The surface this nanobody covers is mostly helical, mixing acidic, polar and nonpolar side chains, with a stretch of loop at one edge. It belongs to a chromosome segregation ATPase from Alcanivorax, shown here as what may be a single domain.

Target: MGHRLLAAAALMMLTTASAWAENEGVPTVKTPDPDRVEAQMEDTIDDIKSYSVEQKNQAMQTARHALDDLDQQITYLQSDIDSKWQDLSQQTRLKKQKALAALKDQQQALEQRYQALQDAGADNWEAAKVQFEQSWQAAKRGWEKLTAPASADDNPS

Starting nanobody: QVQLQESGGGLVQPGGSLRLSCAASGFTVGKYTMSWVRQAPGEGREWVSGIRYFSGWTDYADSVKGRFTIARDNVKNTLYLLMDSLKSDDTAVYYCAKSDQFFIGEYLETFTSWGQGTQVTVSS

A model of the two together, with the target as the first chain:
Amino acid sequence: MGHRLLAAAALMMLTTASAWAENEGVPTVKTPDPDRVEAQMEDTIDDIKSYSVEQKNQAMQTARHALDDLDQQITYLQSDIDSKWQDLSQQTRLKKQKALAALKDQQQALEQRYQALQDAGADNWEAAKVQFEQSWQAAKRGWEKLTAPASADDNPS
Amino acid sequence: QVQLQESGGGLVQPGGSLRLSCAASGFTVGKYTMSWVRQAPGEGREWVSGIRYFSGWTDYADSVKGRFTIARDNVKNTLYLLMDSLKSDDTAVYYCAKSDQFFIGEYLETFTSWGQGTQVTVSS
């Protein structure tokens, strides 16, 4: 049962190597700008709020792509945190672990709201949008918490 | 087949202006997040600007903010970079890049297609 997932991961590694070869000569990738992600999360929800049920296909496309990208940004941020893990105080490590777990829970809730939005018709479109918006704002707050600068209490002097 | 062809580079004096074009084929420019990326001599590639598909939300690297403008023309299927107040530090090969990502970002690994580049040289 779990072995089928491992085989899929191995196939993804082969395709990743192929994609990496297409970018031969591209130098090192810079770390993400968390503020740029946060600003785009805010702009995305303004877009989704503006869609009527007649524009549902456009709203769903925007929401799906934004959710997929948020997942990728969380993955990048987690990798960045892992690379710096030993430089963090115990207090900051605990805060980051809690914030990351909460953000992943909010991401899961967002997928449920996305499905509800996709299933909504004219009579419940606005209510489904409000539910999705609330979950998106919770994820944005979770992102802000995860990316917050270390506090003065976190100074290991 | 996805193809990107940059043009409009050249030699310009400091304080001058250039407009770069990126003609796209095999996909519709307005349906993807698009970026300009540059590479100065002896340096790594540096993200310059991006435009998000659909809404057209734009962002810029701090080094070019206020001087450069990204735009797209969905009828001509072309991406543009208008560069004003050019400095010697802007000397680079400029690349047009297509992303499958929704968010504009500096992660060069997310760009799935690249043009061949156009040389911009700013010298007195």

All structures and binding effects here are computed, not measured. Numbering is sequential along each chain rather than following an antibody scheme. Each design makes one edit to the baseline, the best nanobody so far.

Problem: In the binder's CDR3 loop, F103 rests against target Q40, D69 and Q73, with a backbone hydrogen bond to D69. What does F103H do?

Solution: Predicted binding is much weaker, and no reliable bound pose emerges. Histidine's smaller, polar ring is probably a poor substitute for phenyl here.

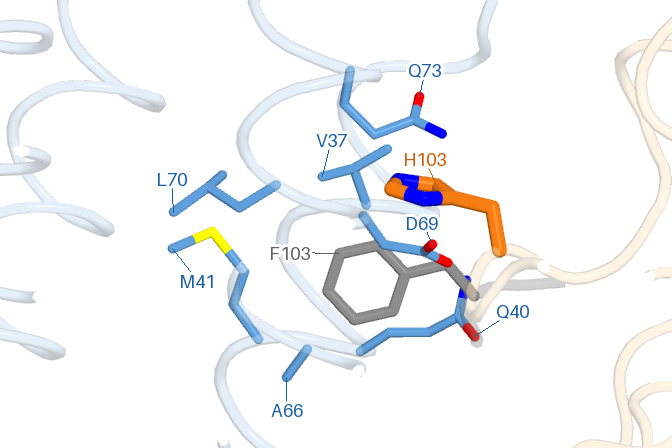
F103H overlaid on the baseline pose, with the old side chain gray, the new one orange and target residues, including Q40, D69 and Q73, blue. The close-ups each come from a single predicted structure, whose polar contacts are dashed; the text follows the consensus of the predictions, so the two can differ.

Problem: What if F103I offers target Q40, D69 and Q73 a branched hydrocarbon in place of the ring?

Solution: This design is predicted to bind far worse, with no dependable placement. Being hydrophobic is apparently not enough without the right shape.

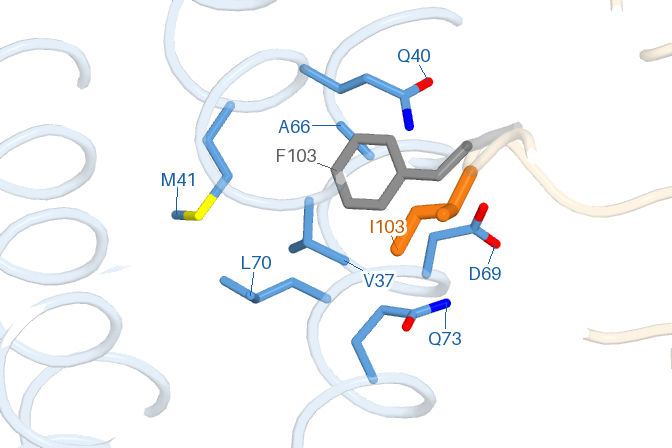
F103I overlaid on the baseline pose near target Q40, D69 and L70.

Problem: In the binder's CDR2, Y53 hydrogen-bonds to target H65. How does Y53W fare?

Solution: Predicted binding is about the same, so the baseline keeps tyrosine. Tryptophan lies against H65, the pose shifts, and binder F54 loses contact with target Y51. The gains and losses may cancel.

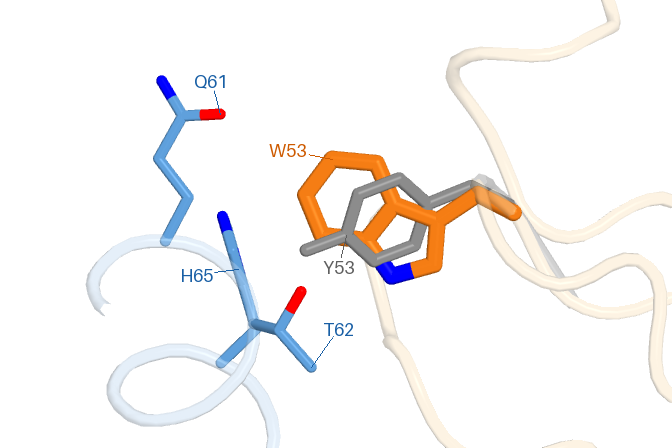
Y53W beside target Q61, T62 and H65.

Problem: Binder R52, in CDR2, lies against target D43 and forms salt bridges with D43 and D47. What happens with R52Y?

Solution: The edit is expected to hurt badly, and the pose becomes uncertain. The likely cause is the loss of a positive charge facing the aspartates.

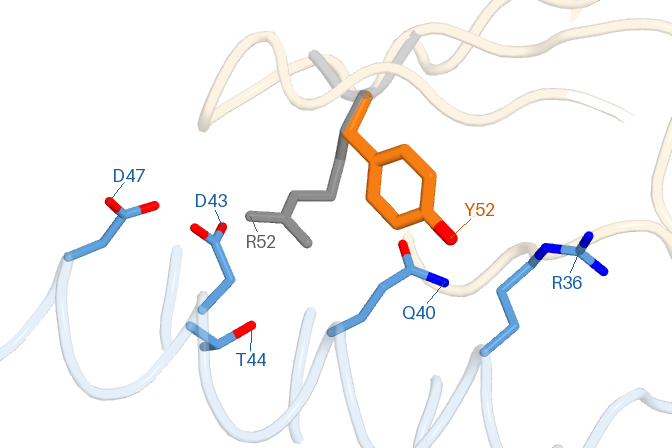
R52Y overlaid on the baseline pose near target D43 and D47.

Problem: How does R52L, replacing arginine with a compact nonpolar side chain, suit those same target aspartates?

Solution: Predicted binding is far weaker, with no trustworthy pose. Like tyrosine, leucine cannot form salt bridges, which suggests that the charge matters.

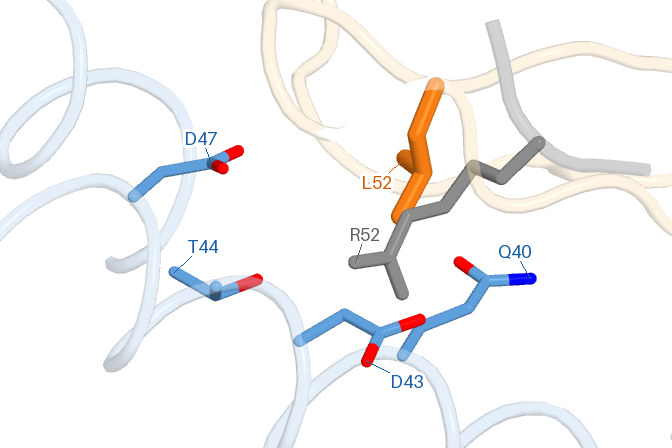
R52L with target Q40, D43, T44 and D47.

Problem: Binder Q101, in CDR3, touches target D69. What comes of Q101F?

Solution: The design is predicted to bind much worse and cannot be placed reliably. A bulky ring may suit this acidic neighbor less well than a flexible, polar amide.

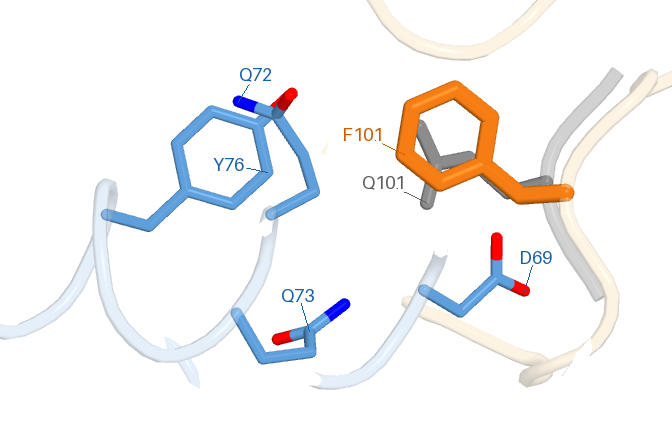
Q101F near target D69, Q72, Q73 and Y76.

Problem: Next door, binder F102 sits among target T44, T62, H65, A66 and D69, with a backbone hydrogen bond to D69. What does F102P change?

Solution: Predicted binding weakens sharply, leaving the pose unresolved. Proline removes the aromatic ring and the backbone NH while constraining the loop, and any of these could be responsible.

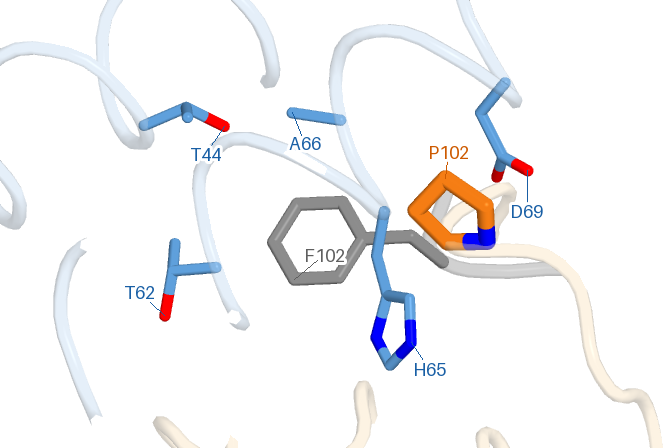
F102P overlaid on the baseline pose among target T44, T62, H65, A66 and D69.

Problem: Q101Y swaps the binder glutamine touching target D69 for a ring bearing a hydroxyl. How does it compare with the baseline?

Solution: It is expected to hurt greatly. No convincing pose appears, and the hydroxyl seemingly does not make up for the ring's bulk.

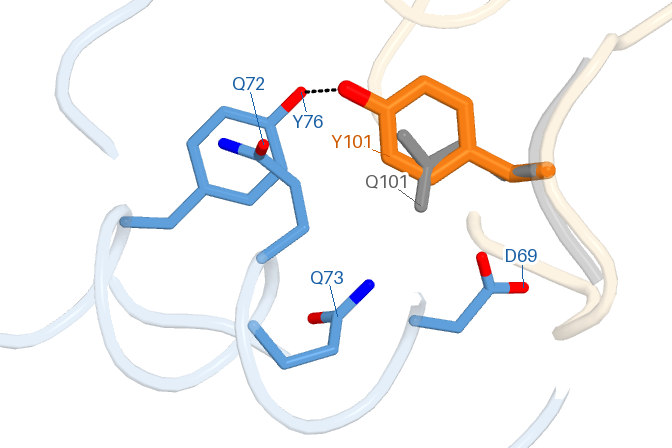
Q101Y near target D69, Q72, Q73 and Y76.

Problem: Binder Y107, in CDR3, leans on target loop residues K30 and T31 and on helical Y76. What follows when Y107F removes its hydroxyl?

Solution: Predicted binding is stronger, and this design becomes the baseline. The ring keeps its partners, so the hydroxyl looks dispensable. Elsewhere, binder E109 gains packing and a salt bridge with target K30, and binder R52 gains a hydrogen bond to target Q40. The plainer ring may let the interface settle more favorably.

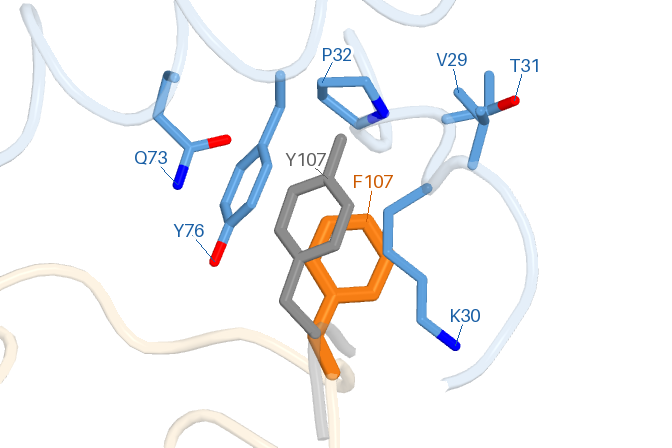
Y107F with target K30, T31, P32 and Y76.

Problem: In this baseline, binder S55 of CDR2 touches target D47 and hydrogen-bonds to it. What is the effect of S55M?

Solution: The design is predicted to bind far worse, and its placement is unclear. Methionine lacks serine's hydroxyl and probably crowds the aspartate.

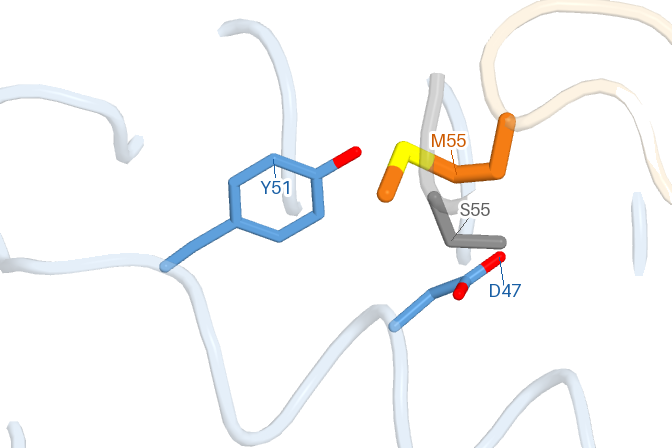
S55M beside target D47 and Y51.

Problem: Binder F54, also in CDR2, only grazes target Y51, Q61 and T62. What about F54I?

Solution: The edit is expected to help and joins the baseline. Isoleucine merely brushes Y51 and T62, but other contacts change. Binder W57 now meets target R36, binder D100 gains a backbone hydrogen bond to target H65, and the hydrogen bond from binder R52 moves to the backbone of target Q40. Removing an underused ring may help the rest of the binder seat itself.

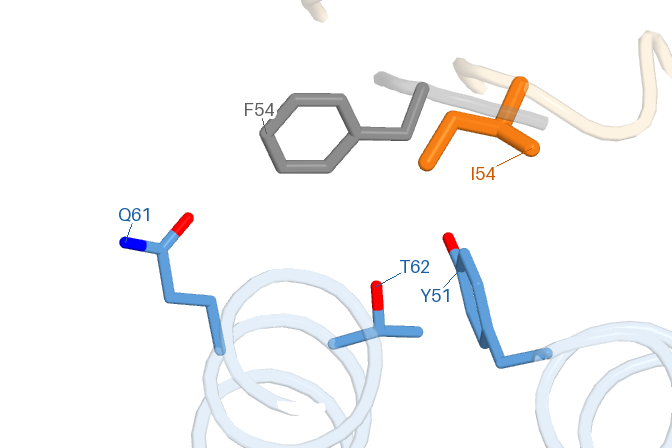
F54I near target Y51, Q61 and T62.

Problem: Binder I104, in CDR3, makes a backbone hydrogen bond to target Q40. Does trimming one carbon with I104V matter?

Solution: The design is predicted to bind better, so valine is carried forward. The hydrogen bond remains, and the contacts do not explain the gain.

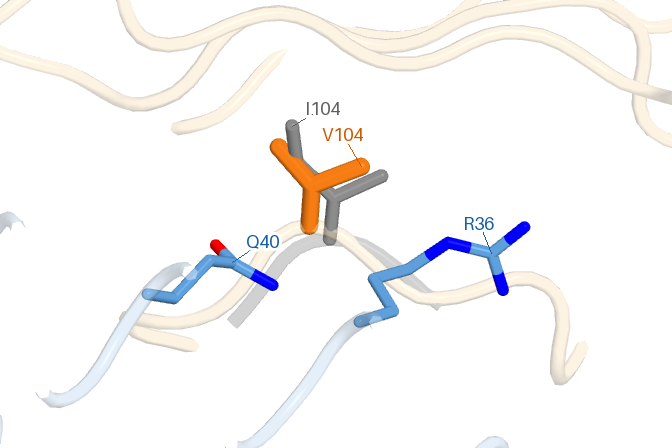
I104V near target R36 and Q40, with the previous binder overlaid on the new pose.

Problem: Binder D59, in CDR2, forms a salt bridge with target R36. How does the neutral amide of D59Q do?

Solution: Predicted binding is much weaker. Glutamine still touches R36, but that contact apparently cannot replace the charge pair.

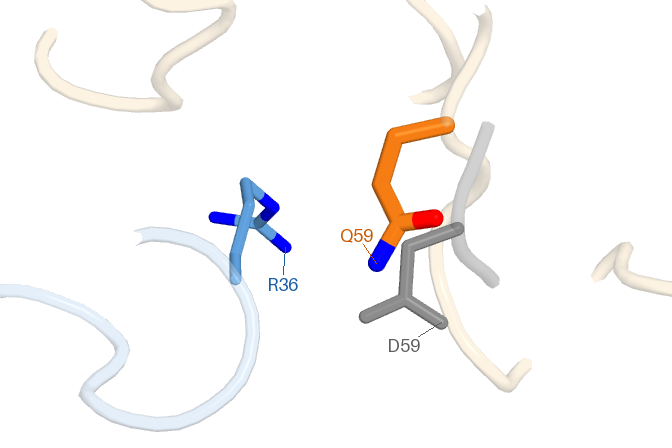
D59Q beside target R36.

Problem: Binder Y53 now both rests on target H65 and hydrogen-bonds to it. What does Y53P do?

Solution: It is expected to hurt. Proline makes no lasting target contact, binder D100 and F102 lose their backbone hydrogen bonds to H65, and binder F103 loses touch with target L70. Since tryptophan is tolerated here, an aromatic ring against H65 may help hold CDR3 in place.

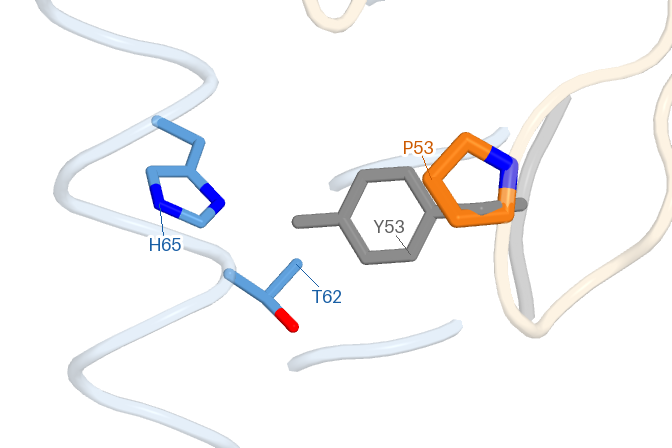
Y53P near target T62 and H65.

Problem: Binder Q101 still contacts target D69. How does Q101Y behave on the updated baseline?

Solution: Predicted binding is far weaker here too. Tyrosine reaches target Q72 as well as D69, but target H65 loses its packing with binder Y53 and its backbone hydrogen bonds with binder D100 and F102. The ring seems to gain contact at its neighbors' expense.

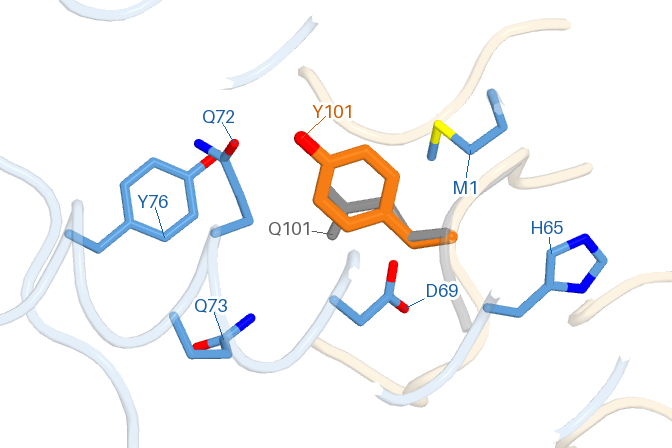
Q101Y with target H65, D69 and Q72.

Problem: Binder F103 currently nestles against target Q40, D69, L70 and Q73, keeping its backbone bond to D69. What if F103Y adds a hydroxyl?

Solution: The design is predicted to bind much worse, with no well-defined pose. The site may offer that hydroxyl neither room nor a partner.

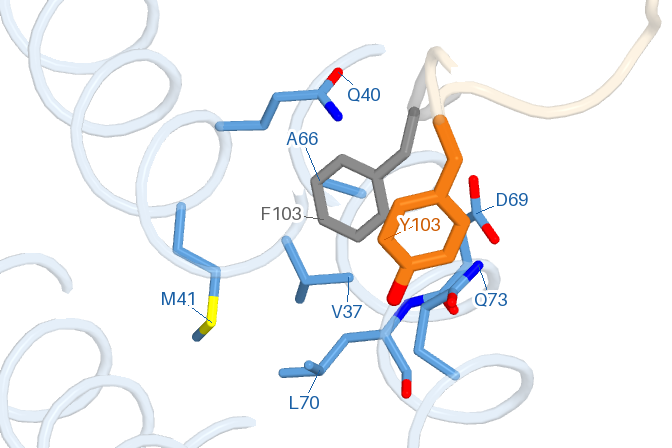
F103Y overlaid on the baseline pose near target Q40, M41, D69 and L70.

Problem: What happens when F103S replaces the ring facing target Q40, D69, L70 and Q73 with a small polar side chain?

Solution: This is expected to hurt severely, and the binder's position is uncertain. Serine probably leaves the ring's space unfilled.

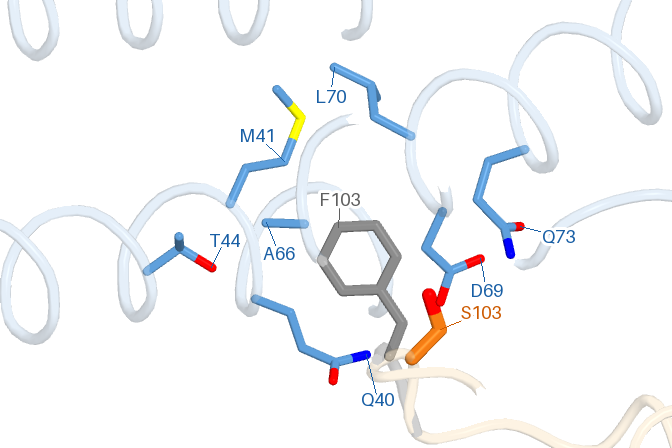
F103S overlaid on the baseline pose near target Q40, D69, L70 and Q73.

The best design overall carries F54I, I104V and Y107F. It is predicted to bind far better than the start, and its interface is modelled with confidence.

Final nanobody: QVQLQESGGGLVQPGGSLRLSCAASGFTVGKYTMSWVRQAPGEGREWVSGIRYISGWTDYADSVKGRFTIARDNVKNTLYLLMDSLKSDDTAVYYCAKSDQFFVGEFLETFTSWGQGTQVTVSS

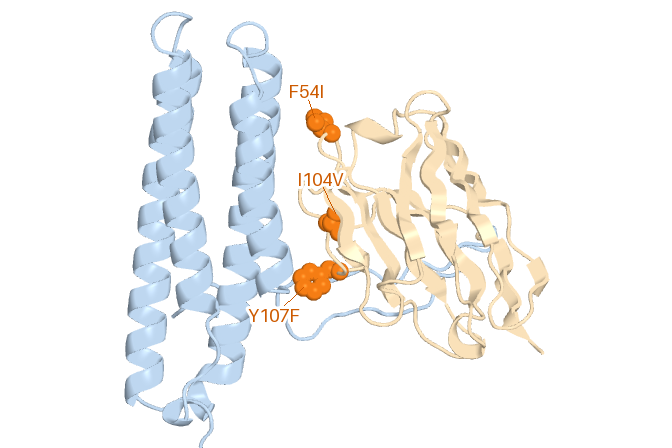
The final complex, with the target pale blue, the binder pale orange and the side chains that differ from the start shown as orange spheres.

Against this target, the predictions favor a CDR3 that lays F102 and F103 against the helices and makes backbone hydrogen bonds to target Q40, H65 and D69. Binder position 103 prefers phenylalanine to every alternative tried, whether smaller, branched or more polar. Around that core, they favor complementary charges: binder R52 facing target D43 and D47, and binder D59 facing target R36. Binder E106 and E109 pair with target R36 and K30, and binder W47 and W57 add packing, though no edit tests these four.

Elsewhere on the binder, the predictions favor an aromatic ring at 53, a small polar serine at 55 and glutamine at 101, along with the trimmer isoleucine at 54, valine at 104 and phenylalanine at 107. They argue against removing the charge at 52 or 59, placing proline at 53 or 102, and adding bulk with methionine at 55 or an aromatic ring at 101.